# Side-chain replacements in a nanobody against ribulose-phosphate 3-epimerase

A largely helical surface that mixes aliphatic and aromatic side chains with lysine and amide groups poses a problem of balance: a binder has to cover the nonpolar parts while accommodating the polar groups among them. The site examined here, on ribulose-phosphate 3-epimerase from Mesomycoplasma, was of this kind, and the binder was a 121-residue nanobody (VHH). All structures and binding outcomes were computed, and none was measured.

Target sequence: MLEYSQSISALNIFKVIKILTKLHNNGLKYAHIDFVDQIYAPNFGLNYQIANYLIKLFPNIEFDAHLMCKNSLEKVEKLIQIGFKTIFLPAEQVSKTDFERLNKSYSNINFGLMIQANQKIEDFCEIISCSNVILLMTIDKIGGVGEPLNQQLFLKIGEIRSINKKIKIYTDGGLRKENWIEFKKWNVDVVIGGSIIFSYPNFSKFSRLWGNQKNALN

Starting nanobody: QVQLQESGGGLVQPGGSLRLSCAASGRISSRRVDSWFRQAPGKEREFVAVALLGGALTFYADSVQGRFTVSRDDAKNTVYLQMNSLKPEDTAVYYCAILDLARIEDLQEYWGQGTQVTVSS

A model of the two together, with the target as the first chain:
Amino acid sequence: MLEYSQSISALNIFKVIKILTKLHNNGLKYAHIDFVDQIYAPNFGLNYQIANYLIKLFPNIEFDAHLMCKNSLEKVEKLIQIGFKTIFLPAEQVSKTDFERLNKSYSNINFGLMIQANQKIEDFCEIISCSNVILLMTIDKIGGVGEPLNQQLFLKIGEIRSINKKIKIYTDGGLRKENWIEFKKWNVDVVIGGSIIFSYPNFSKFSRLWGNQKNALN
Amino acid sequence: QVQLQESGGGLVQPGGSLRLSCAASGRISSRRVDSWFRQAPGKEREFVAVALLGGALTFYADSVQGRFTVSRDDAKNTVYLQMNSLKPEDTAVYYCAILDLARIEDLQEYWGQGTQVTVSS
């Protein structure tokens, strides 16, 4: 079942609350928040205090945190306190020992690797084999706005599932009205989108596409 | 019926200050988002400032950070925008906007009619 997650990167909290309310009223279950520093990626992250406010305002939405920061492991406890249920860490910053410690210490949190276009799945086999969730970037340049989908990156889904058949796969980047079916064809579990909501005449029409995904597969 | 009325706009020299007020004429819950927006001629309306949690959490557009302060007076049912060190680029119609979050399923959104701020020598 392909689920949709709404990316939140706008600085206008007034608009963000309006959008999330309308999507929530139409069955939105997932939202995605980027936490970025200028050293790691272009600066498009959200304020921690605003993220905390949004999670408390929408207790029925499951928020995931996408860390794009140097020293991301140091931020984990803050994100847990804020209320994130899923936390994605840059794959190059996490050893197997770190991953095992996190899972033991915080058994109610889903920890996953964020894997970028320039990273090889073979370099992370050991952690992937014991992971429940992974975030696959489907664009070449992270932290940008409006980056196009790179469909060649979908081949990494097959590689990941050859290592861990049960892993849940989130994808981030390049989702558009014209290409959403590709994510379903590759059996993505959660697709993260941002601007796609504005390609539809209203949120009711957009939400029907995702809210009926079980029936559409049959 | 809630109505919002902005006041305190006018003509001011660069480097000057103004305090905008947004008075609400009806009941809005304490669970609310108080915001200021502005629109210069020929441009899209842009975010300026927001107050959450009764003013305990505030956030500002980069262009006004450190110069503008949003606050509110619950007794007067009024939201304020203190604008210091004004620049010609701040010239715009300023709008107050409030989201009433009492019922998240049925958001009520209120806008004022706007007040003109002109920064010119």

Numbering is sequential along each chain and follows no antibody scheme. Each round made one replacement in the nanobody and compared the result with the running best, initially the starting design.

## 1. p.Glu105Ala

Predicted binding affinity following p.Glu105Ala turned out much lower. Glu105, in CDR3, made a backbone hydrogen bond to target Asn25, and alanine kept it. The contacts therefore did not explain the loss, although the glutamate may have contributed through its charge or its influence on loop shape. The replacement was discarded.

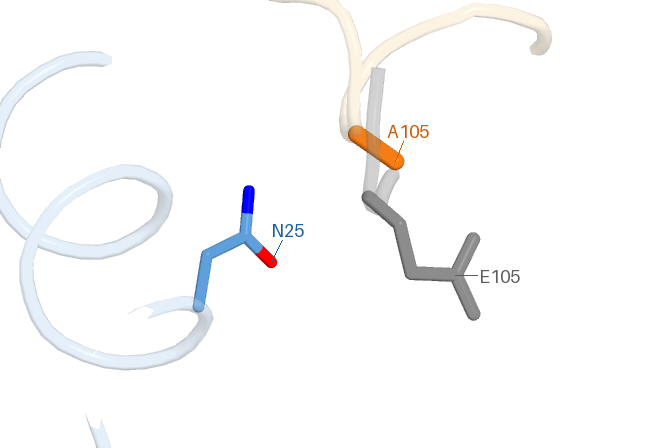
The p.Glu105Ala replacement beside target Asn25, with the old side chain in gray, the new one in orange and target residues in blue. These views use one predicted model apiece and draw its polar contacts as dashes; the text counts only contacts that most of the models share.

## 2. p.Arg31Gln

With the running best as reference, modelled affinity following p.Arg31Gln decreased sharply. Arg31, in CDR1, only grazed target Lys56 and Leu57, yet the glutamine variant could not be placed reliably on the target. Such marginal contacts did not account for the effect, which may have reflected the loss of positive charge. Arginine was retained.

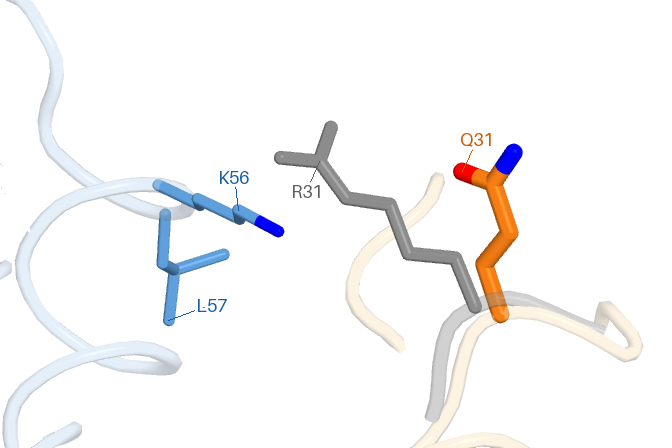
The p.Arg31Gln variant laid onto the earlier design's pose, with target Lys56 and Leu57.

## 3. p.Leu53Phe

In the prediction, p.Leu53Phe rendered the binder less potent at binding the target. Leucine and phenylalanine at this CDR2 position both lay against target Tyr53. Two aromatic rings can pair favorably, but the larger side chain reached no new partner and may have been harder to accommodate. The running best was unchanged.

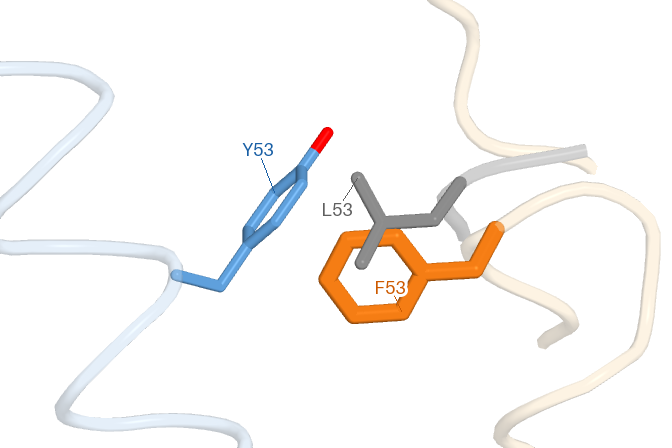
The p.Leu53Phe replacement beside target Tyr53.

## 4. p.Leu52Ile

The p.Leu52Ile mutant looked like a wash for predicted binding. Isoleucine preserved the contact that this CDR2 leucine made with target Tyr53, and binder Val33 gained a contact with target Phe14. The position appeared to tolerate either branching pattern in an aliphatic side chain of this size. With no clear gain, leucine stayed.

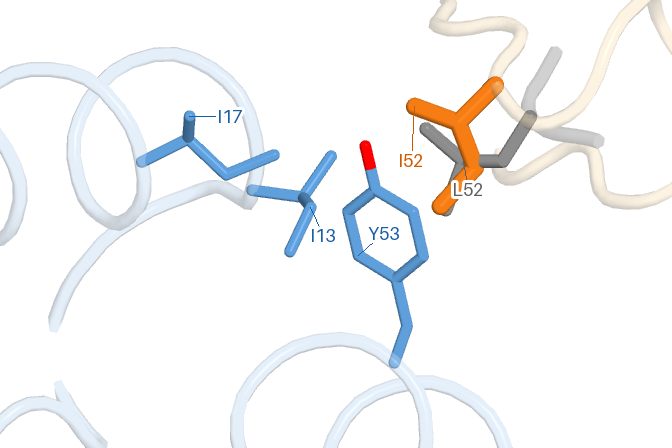
The p.Leu52Ile replacement with target Ile13, Ile17 and Tyr53.

## 5. p.Leu99Asp

For the binder carrying p.Leu99Asp, the computed association with the target was strongly disfavored relative to the running best. Leu99, in CDR3, nestled against target Phe14, Ile17 and Lys18, whereas the aspartate variant had no dependable binding geometry. A carboxylate is costly to strip of water, and the nearby lysine presumably could not compensate for placing one against nonpolar side chains. The variant was dropped.

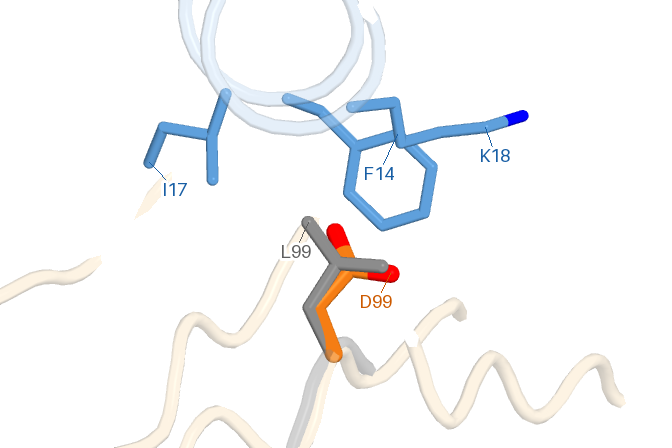
The p.Leu99Asp variant laid onto the earlier design's pose, with target Phe14, Ile17 and Lys18.

## 6. p.Ile104Leu

Predicted affinity following p.Ile104Leu turned out higher. Leucine at this CDR3 position kept the contacts of isoleucine with target Thr21, Leu57 and Phe58 and added a backbone hydrogen bond to target Asn25. Meanwhile, binder Glu105 lost its own bond to Asn25, and framework Phe37 lost contact with target Asn12. Moving the side-chain branch away from the backbone may have let the loop settle more comfortably. This variant became the running best.

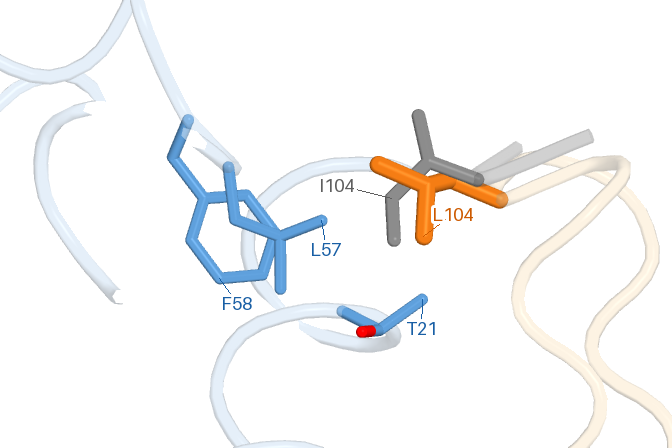
The p.Ile104Leu replacement with target Thr21, Leu57 and Phe58.

## 7. p.Glu105Ala with Leu104 in place

Against the new running best, modelled affinity following p.Glu105Ala decreased steeply. Glu105 now only skimmed target Asn25, while alanine restored the backbone hydrogen bond, and binder Leu107 gained contact with target Lys22. As in round 1, the contacts offered no explanation, which suggested that the glutamate mattered indirectly. It was kept.

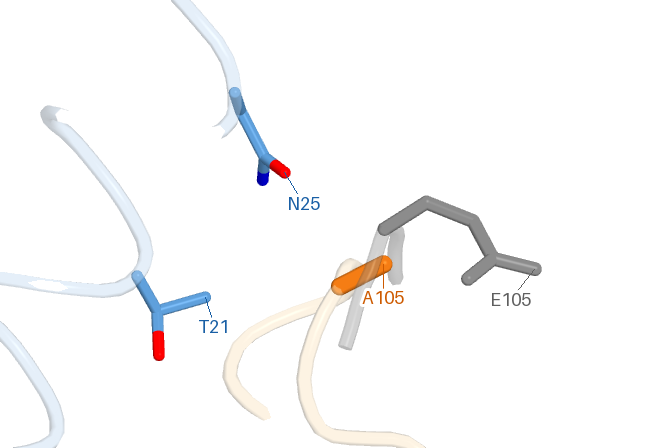
The p.Glu105Ala replacement in the Leu104 design, with target Thr21 and Asn25.

## 8. p.Leu57Asn

As computed, p.Leu57Asn rendered the binder less potent at binding the target. The binder's Leu57, in CDR2, rested against target Gln49, which asparagine scarcely reached. Although glutamine ends in a polar amide, its methylene groups offer nonpolar surface, and leucine probably covered them better. The replacement was not adopted.

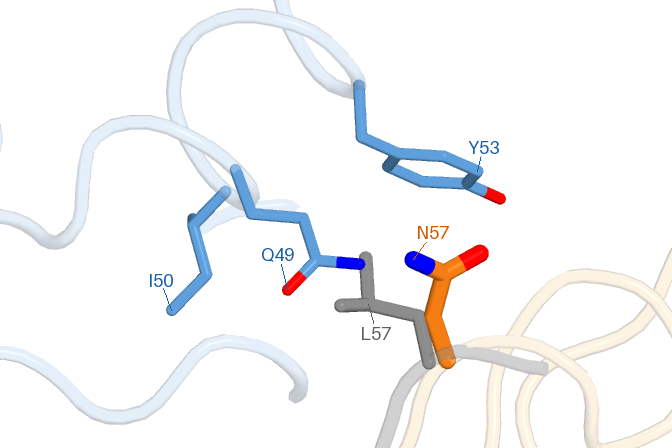
The binder's p.Leu57Asn replacement with target Gln49, Ile50 and Tyr53.

## 9. p.Leu104Asn

The p.Leu104Asn mutant looked like a step backward in the prediction. Asparagine preserved the backbone hydrogen bond to target Asn25 but gave up the packing against target Thr21, Leu57 and Phe58. Because the two side chains branch alike and differ mainly in polarity, the result pointed to the value of nonpolar contact here. Leucine remained.

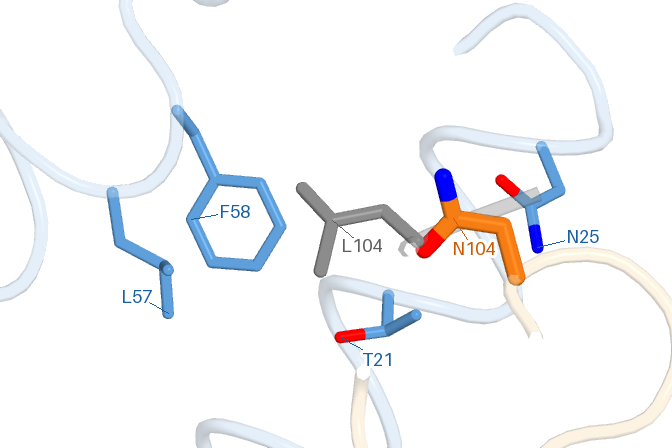
The p.Leu104Asn replacement with target Thr21, Asn25, Leu57 and Phe58.

## 10. p.Leu52Phe

For the binder carrying p.Leu52Phe, the predicted association was disfavored relative to the running best. Phenylalanine maintained the contact with target Tyr53 and extended to target Ile13, so the decline came despite an added partner. Given the tolerance of isoleucine in round 4, the rigid ring may have been too bulky for this space. It was not carried forward.

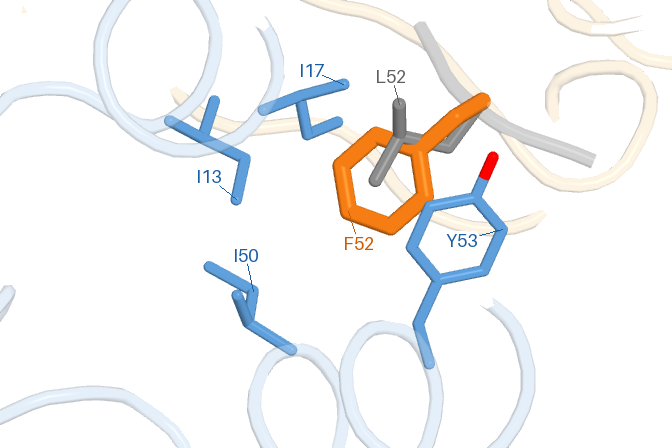
The p.Leu52Phe replacement with target Ile13, Ile17, Ile50 and Tyr53.

## 11. p.Val33Ala

Computed affinity following p.Val33Ala turned out lower. In the running best, Val33 of CDR1 sat against target Ile17, whereas alanine made only a glancing contact. Binder Leu57 picked up target Tyr53, but this apparently did not offset the nonpolar surface lost with the two methyl groups. Valine was retained.

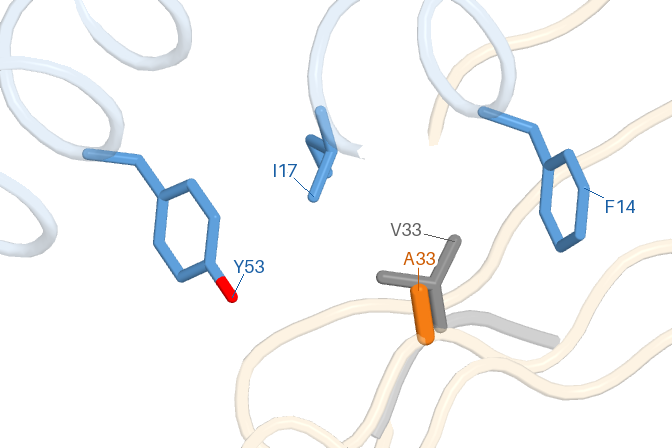
The p.Val33Ala replacement with target Phe14, Ile17 and Tyr53.

## 12. p.Leu107Asn

Relative to the running best, expected affinity following p.Leu107Asn decreased greatly. Leu107, in CDR3, lay across target Lys18 and Thr21, while asparagine held no lasting contact with the target. The hydrocarbon stem of lysine and the methyl group of threonine can form a nonpolar ledge, which probably suited leucine much better than an amide. The variant was set aside.

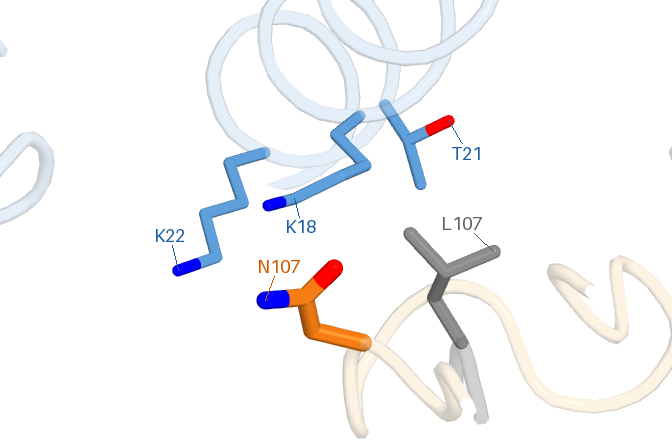
The p.Leu107Asn replacement with target Lys18, Thr21 and Lys22.

## 13. p.Leu104Thr

In the model, p.Leu104Thr rendered the binder less potent at binding the target. Threonine still met target Leu57 but lost target Thr21 and Phe58, along with the backbone hydrogen bond to Asn25. It was probably too short and polar to span the patch that both leucine and isoleucine had covered. The running best stood.

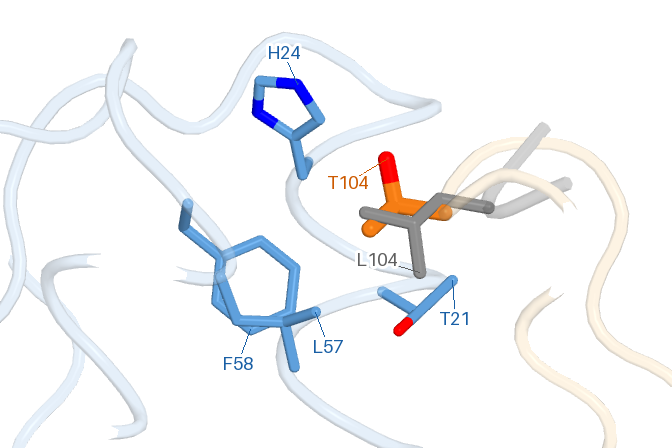
The p.Leu104Thr replacement with target Thr21, His24, Leu57 and Phe58.

## 14. p.Leu53Asp

The p.Leu53Asp mutant looked like an improvement in predicted binding. Aspartate stayed against target Tyr53, as leucine had, so the contacts did not explain the gain. Together with the decline for phenylalanine, the result suggested a partly exposed position where a compact, charged group could remain hydrated beside the ring. This variant became the running best.

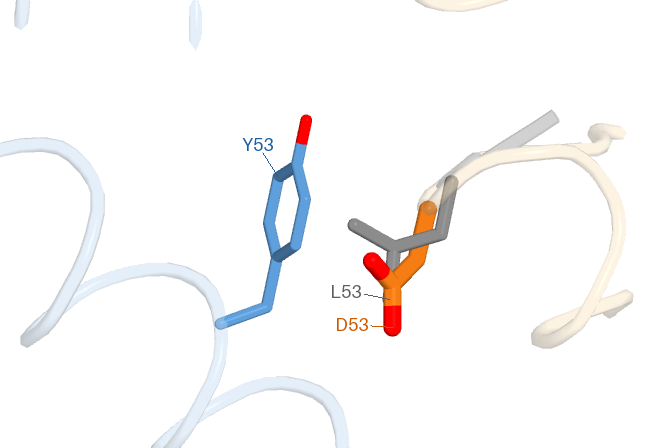
The p.Leu53Asp replacement beside target Tyr53.

## 15. p.Arg31Lys

For the binder carrying p.Arg31Lys, the modelled association was on par with the running best. Both side chains merely brushed target Leu57. The contrast with glutamine in round 2, although drawn from an earlier design, suggested that a long, positively charged side chain mattered more than the guanidinium group itself. Arginine was left in place.

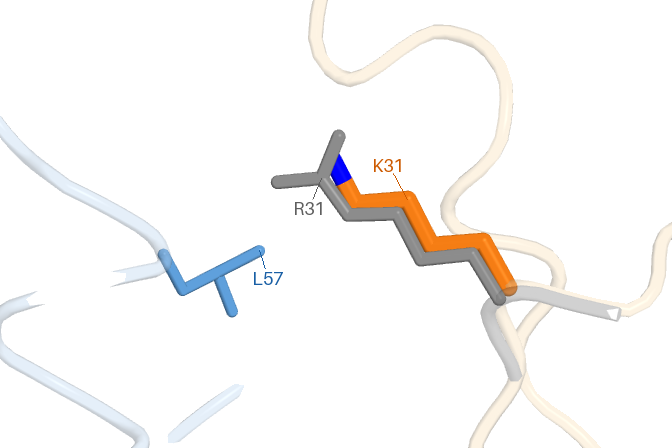
The p.Arg31Lys replacement beside target Leu57.

## The resulting design

The best design overall carried p.Ile104Leu and p.Leu53Asp. It was predicted to bind far better than the starting nanobody, and its interface was modelled with confidence.

Final nanobody: QVQLQESGGGLVQPGGSLRLSCAASGRISSRRVDSWFRQAPGKEREFVAVALDGGALTFYADSVQGRFTVSRDDAKNTVYLQMNSLKPEDTAVYYCAILDLARLEDLQEYWGQGTQVTVSS

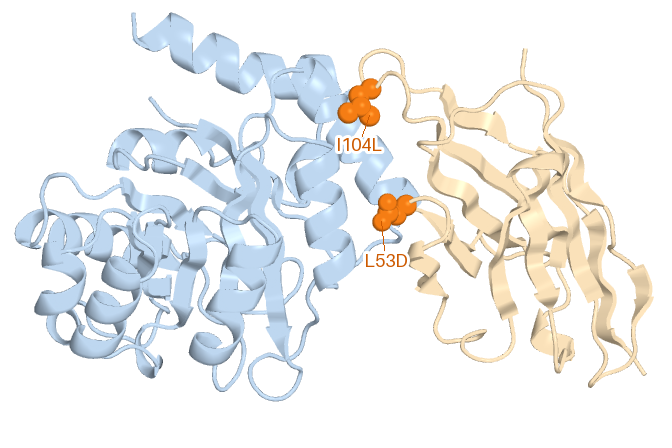
The whole final complex, with the target in pale blue, the binder in pale orange and the side chains that differ from the start as orange spheres.

## What this target wants from a binder

The predictions favored aliphatic coverage of the helical face, chiefly by CDR3. Binder Leu99 covered target Phe14, Ile17 and Lys18, and Leu107 covered target Lys18 and Thr21; a polar replacement at either was very costly. Against target Thr21, Leu57 and Phe58, binder position 104 did best with leucine, ahead of isoleucine, asparagine and threonine. Binder Ser35, Phe37, Ala97 and Trp111 also surrounded target Phe14, and Glu109 formed a salt bridge with target Lys18, but these positions were not varied.

In CDR1 and CDR2, the predictions favored valine over alanine at binder position 33, leucine over asparagine at 57, and leucine or isoleucine at 52. Beside target Tyr53, aspartate was preferred at binder position 53, while phenylalanine was disfavored at both 52 and 53.

The predictions also favored keeping glutamate at binder position 105 and arginine or lysine at 31, despite their sparse contacts. The changes to avoid were therefore polar or shortened side chains on the nonpolar face, aromatic bulk near target Tyr53, and removal of these peripheral charges.